Q: The target is a DUF4177 domain-containing protein from Chloroflexota.

Target sequence: MERWEYEITTHTAGEVLKVREELGHPREPQGPDVVYCDTEGMCFFDEAPNPYVEAIVHILNEKGKEGWELVQIAFRQNDFICIWRREV

Starting minibinder: SKRFDFRKFLEEAVDLSDEEAERLLIKKMEESEDGAMEKSWKALGGEGEPSPAQRVFVIQFLLFHLELYRESQ

The two are predicted to dock like this:
Amino acid sequence: MERWEYEITTHTAGEVLKVREELGHPREPQGPDVVYCDTEGMCFFDEAPNPYVEAIVHILNEKGKEGWELVQIAFRQNDFICIWRREV
Amino acid sequence: SKRFDFRKFLEEAVDLSDEEAERLLIKKMEESEDGAMEKSWKALGGEGEPSPAQRVFVIQFLLFHLELYRESQ
């Protein structure tokens, strides 16, 4: 019978910005880096590397190095919550 | 045709309350004639048409990006 240890972490927008800065993505003076727009004005992050998504992925991967598996992620307006598990 | 412009949304919403920003985002995506919700869902790796719960997820993810924008100003 498998047994699981769980942990919950909360990550703010400020943490994401700090991680982005630590990864060496200096801020450009033109505004947000989170979304790229197509020629029709629709903006999505799927057309190019998004440094905020890269920062979020970095946060997740650091927890993964400690052996944790992400069970669920939930975004709220000011932060996101991760539920982690690992086999004991 | 009416198209959803996320950068323009961020600029309009930066100084709005959280509730006002959510209402504005929902309104702009509903007024869109180019499938903004479906395109956003696919950009997140989603398949097929998003369910009501998946639509809520998309809205919340985009509002989190508004907070990133606010804090980067």

A: All structures and outcomes here are computed, with each design judged at its predicted interface rather than measured.

Q: What does F to K at position 57 of the binder do?

A: It is predicted to impair binding. In the binder's fourth helix, F57 rests against the target's F75, whereas lysine finds no lasting partner. A flexible, charged side chain is probably a poor substitute for a ring here. The starting design remains the incumbent.

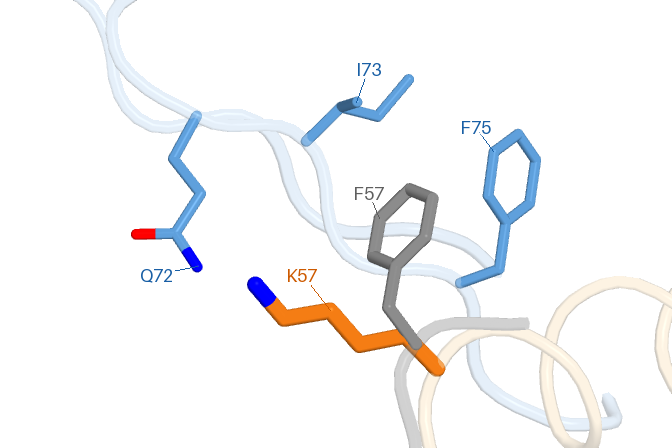
F to K at position 57 near target I73 and F75, with the old side chain gray, the new one orange and target residues blue. In every panel, a dashed line is a polar contact in that particular model; a bond that most other predictions lack is treated as absent in the text.

Q: And E to D at position 71?

A: This design is predicted to bind worse and is dropped. Near the end of the fourth helix, E71 hydrogen-bonds to the backbone of target G14. Aspartate, one carbon shorter, only grazes target A13, G14 and L17, so reach may matter, even though binder H65 gains contact with target F45.

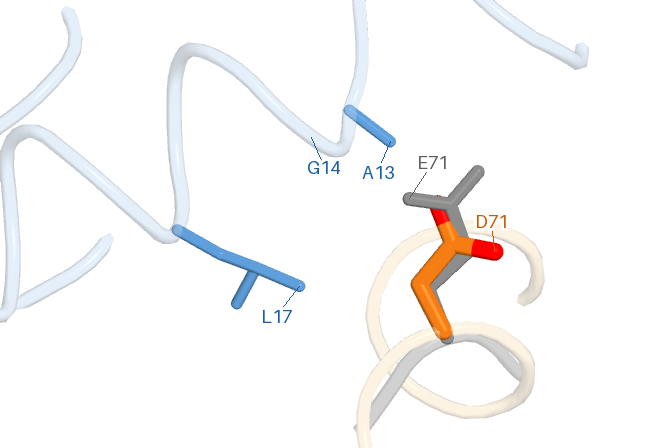
E to D at position 71, with target A13, G14 and L17.

Q: How about Q to T at position 60?

A: Predicted binding is about the same, so the incumbent stays. Both side chains lie against target F75 from the fourth helix. Threonine adds a hydrogen bond to that residue's backbone, and binder L62 meets target F44, but these additions bring no net gain.

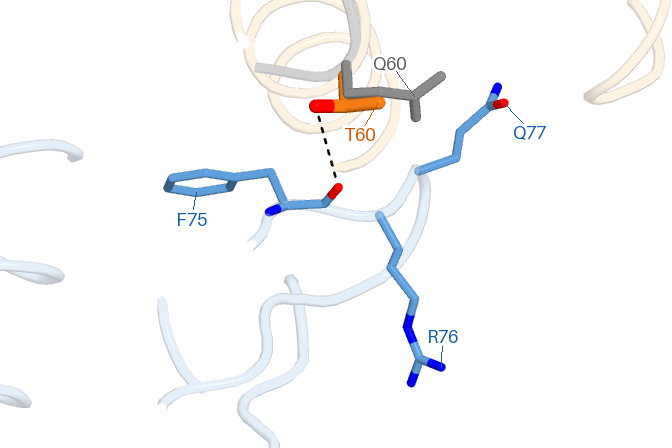
Q to T at position 60, with target F75, R76 and Q77.

Q: What happens with F to R at position 64?

A: The design is predicted to bind far worse and is discarded. F64, midway along the fourth helix, nestles among target T12, A13, V16, F75, N78, D79 and F80. With arginine, the binder cannot be placed reliably. Burying a charge in this partly hydrophobic pocket is likely costly.

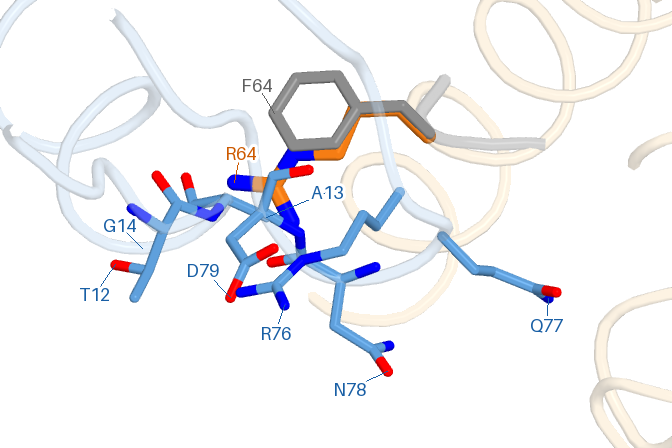
F to R at position 64, laid onto the earlier design's pose, with target T12, A13, N78 and D79.

Q: What about K to R at position 28 together with E to Q at position 71?

A: The pair is predicted to improve binding, and this design becomes the incumbent. Position 28, in the second helix, makes no persistent target contact with either residue. Q71 trades the hydrogen bond to target G14 for packing against target L17. Keeping glutamate's length without its charge may suit that leucine, but neither replacement can be credited alone.

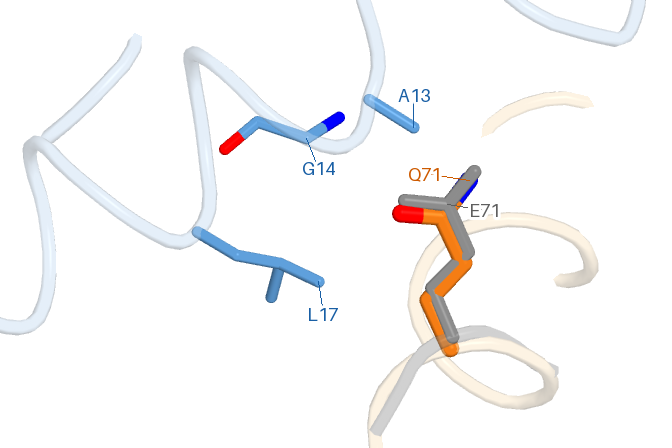
E to Q at position 71, with target A13, G14 and L17.

Q: And A to T at position 21?

A: That is predicted to impair binding, so alanine stays. A21, in the second helix, brushes target Q77. Threonine loses that touch, and binder L62 loses target F45. Its branched side chain, less comfortable in a helix, may disturb the binder's own packing.

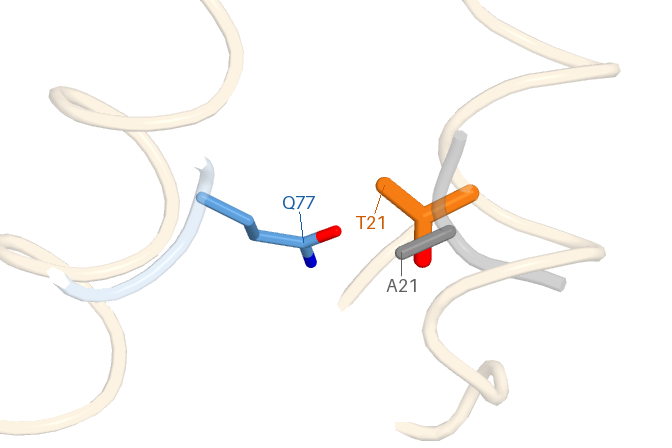
A to T at position 21, with target Q77.

Q: What of R to K at position 3 with K to S at position 39?

A: Binding is predicted to change little, and neither is kept. In the opening loop, a faint contact with target E40 gives way to one with target T39. In the third helix, K39 has no consistent partner in this incumbent, and serine only skims target C43.

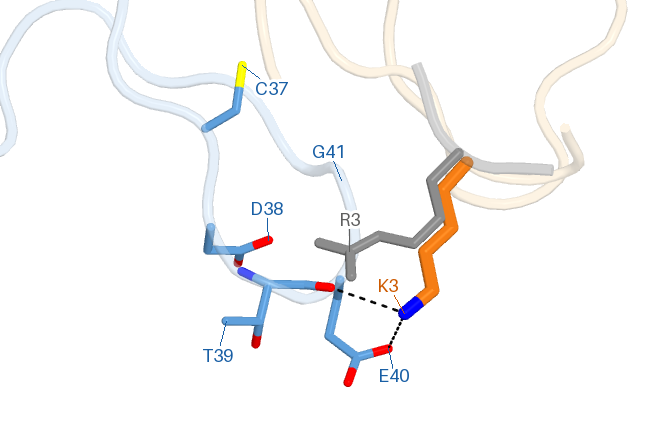
R to K at position 3, with target T39, E40 and G41.

Q: How does R to V at position 7 fare?

A: It is predicted to bind about as well, leaving the incumbent in place. This first-helix position swaps contact with target V34 for target P32, apparently an even exchange of nonpolar packing.

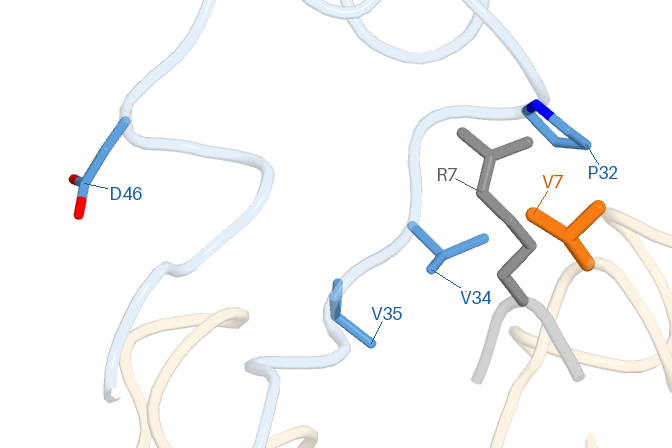
R to V at position 7, with target P32, V34 and V35.

Q: And F to S at position 61?

A: The design is predicted to bind worse and is set aside. From the fourth helix, F61 spans target F45 and F75, while serine reaches only F75. A small polar group probably leaves this aromatic patch underfilled, and a new contact between binder F6 and target Y36 does not compensate.

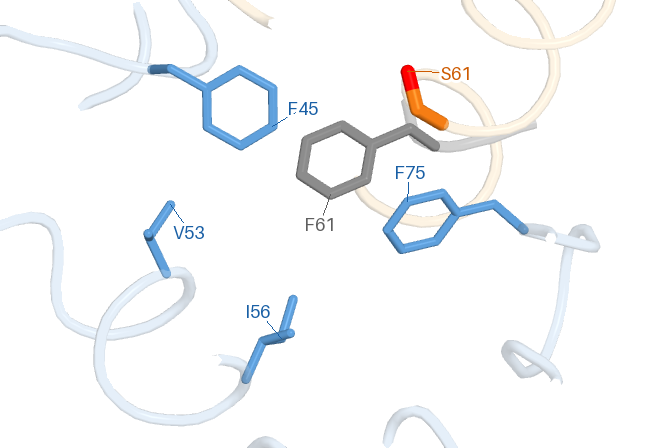
F to S at position 61, with target F45, V53, I56 and F75.

Q: What about L to Y at position 10 plus D to H at position 34?

A: Predicted binding is essentially unchanged, so neither carries forward. In the first helix, L10 grazes target V34, while tyrosine leans on target P32. Loop position 34 goes from no regular contact to brushing target E40. Binder R3 and H65 also gain target G41 and V34, respectively, without evident benefit.

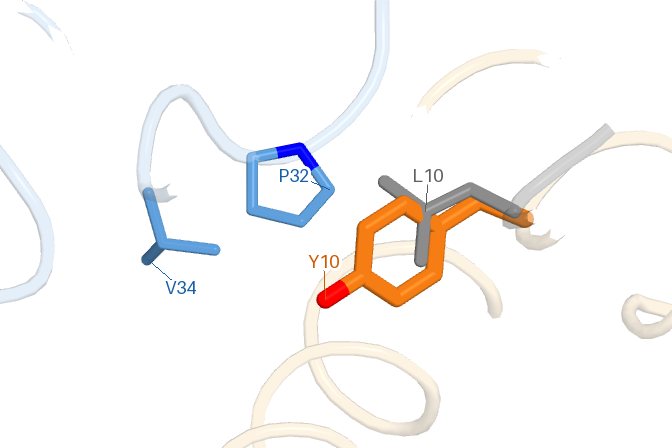
L to Y at position 10, with target P32 and V34.

Q: And K to G at position 42?

A: No real change in binding is predicted, and lysine stays. Neither residue holds a contact with the target from this spot in the third helix.

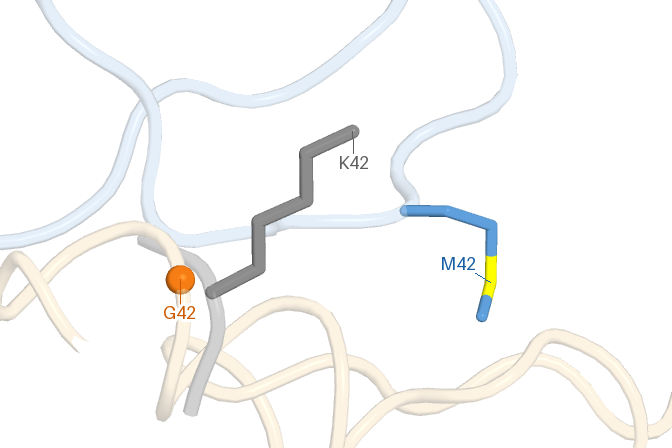
K to G at position 42, with target M42.

Q: What does F to L at position 6 do?

A: The design is predicted to bind much as before and is not adopted. F6, in the first helix, lightly touches target V35 and F45. Leucine settles against V35 as the binder shifts position, so either hydrophobic residue seems acceptable.

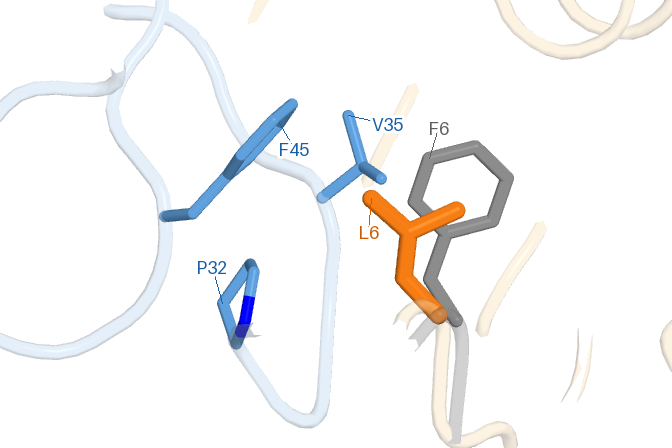
F to L at position 6, with the old binder laid onto the new pose, near target P32, V35 and F45.

Q: How about F to Y at position 61?

A: This is predicted to improve binding and gives a new incumbent. Tyrosine keeps both target partners, F45 and F75. Taken with the serine result, this suggests the site favors an aromatic ring, though the contacts do not explain why the added hydroxyl helps.

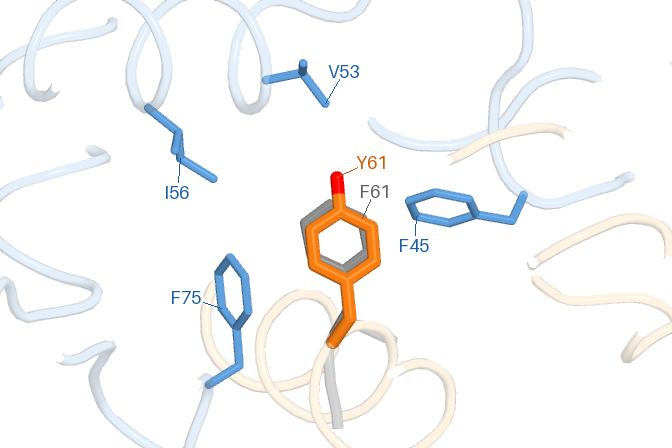
F to Y at position 61, with target F45, V53, I56 and F75.

Q: And F to L at position 4?

A: Predicted binding stays level, and the incumbent stands. Both residues only skim target M42 and C43 from the opening loop, so the ring seems dispensable.

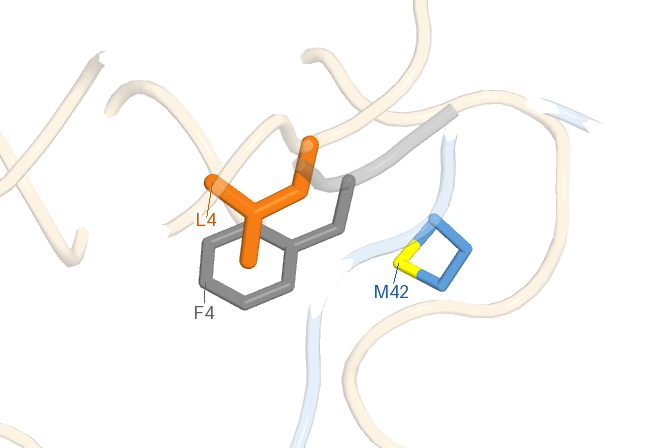
F to L at position 4, with target M42.

Q: What happens with D to Y at position 18?

A: The design is predicted to bind better and takes over as incumbent. Both residues meet target Q77 from the second helix, but tyrosine's ring may offer that glutamine a broader, uncharged surface. The gain comes despite binder F64 losing target T12 and binder E67 losing target A13.

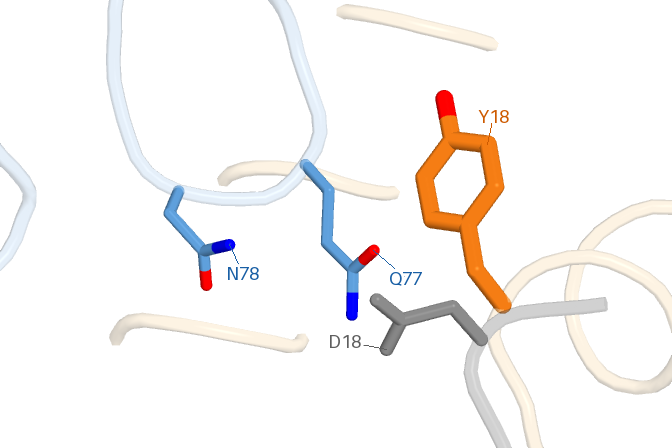
D to Y at position 18, with target Q77 and N78.

Q: What about K to M at position 39 with F to T at position 64?

A: The pair is predicted to impair binding severely and is rejected. In the incumbent, K39 lies against target F44, and F64 fills its pocket, which now includes target I56. After the replacements, no dependable binding arrangement emerges. Losing the ring is the likelier cause, given the arginine result at 64, but this design cannot separate the two.

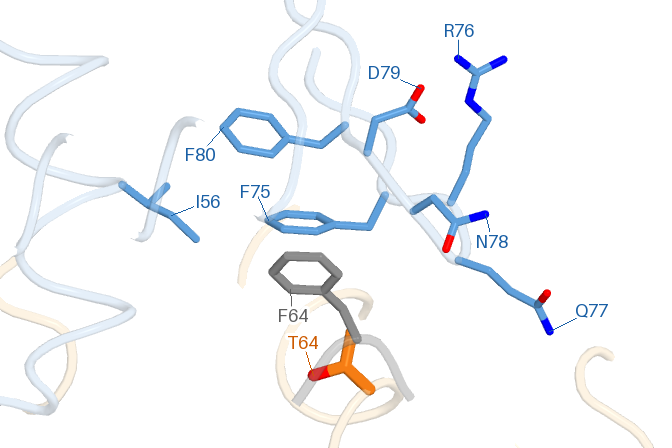
F to T at position 64, with target I56, F75, N78, D79 and F80.

Q: And L to G at position 62 with L to F at position 68?

A: This design is predicted to bind far worse, so the incumbent holds. Both positions are in the fourth helix. L62 presses against target F45, whereas glycine only grazes F44 and F45. F68 retains leucine's target partners, A13, V16, L17 and Y52. Binder Q60 loses target F75 and binder F64 loses target V16, although binder F4, L10 and E67 gain contacts. Glycine may loosen the helix, or the larger ring may crowd its site; either could contribute.

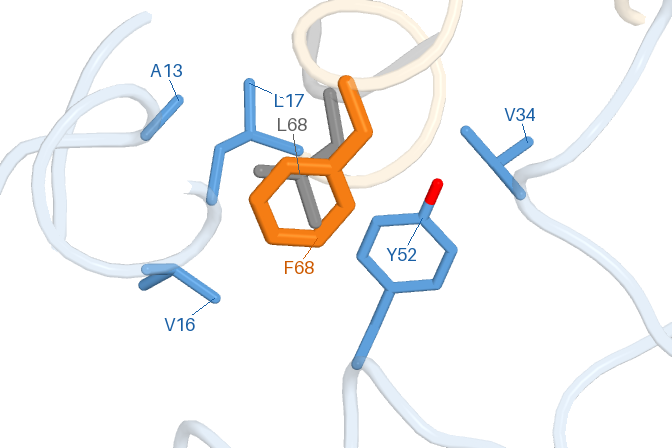
L to F at position 68, with target A13, V16, L17 and Y52.

Q: Which design is best overall?

A: The incumbent, carrying Y18, R28, Y61 and Q71. It is predicted to bind far better than the start, with a confidently modelled interface.

Final sequence: SKRFDFRKFLEEAVDLSYEEAERLLIKRMEESEDGAMEKSWKALGGEGEPSPAQRVFVIQYLLFHLELYRQSQ

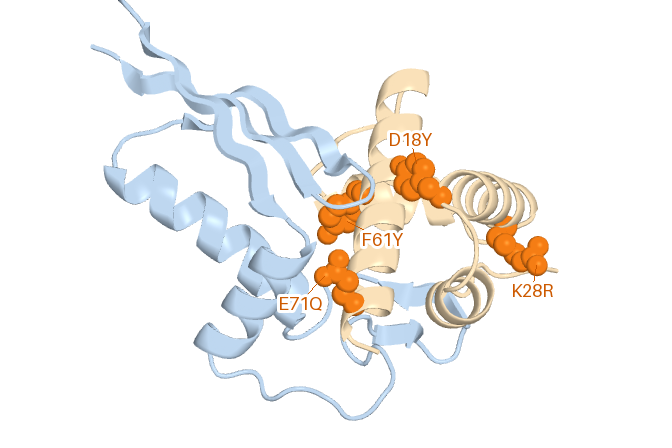
The whole final complex, with the target pale blue, the binder pale orange and side chains that differ from the start as orange spheres.

Q: What does this target want from a binder?

A: The predictions favor a hydrophobic face on the fourth helix. Binder F64 fills the pocket around target A13, V16, I56, F75 and F80. Binder F57 covers target I73 and F75, and an aromatic at 61, preferably tyrosine, bridges target F45 and F75. Leucines at 62 and 68 are worth keeping, though they are only tested together.

Around this core, the predictions favor tyrosine at 18 against target Q77, alanine at 21, and possibly glutamine at 71 beside target L17. Binder positions 4, 6, 7, 42 and 60 tolerate the replacements tried. The things to avoid are charged or small residues in place of the central rings, a shortened acidic side chain at 71, and the assumption that extra contacts alone improve predicted binding.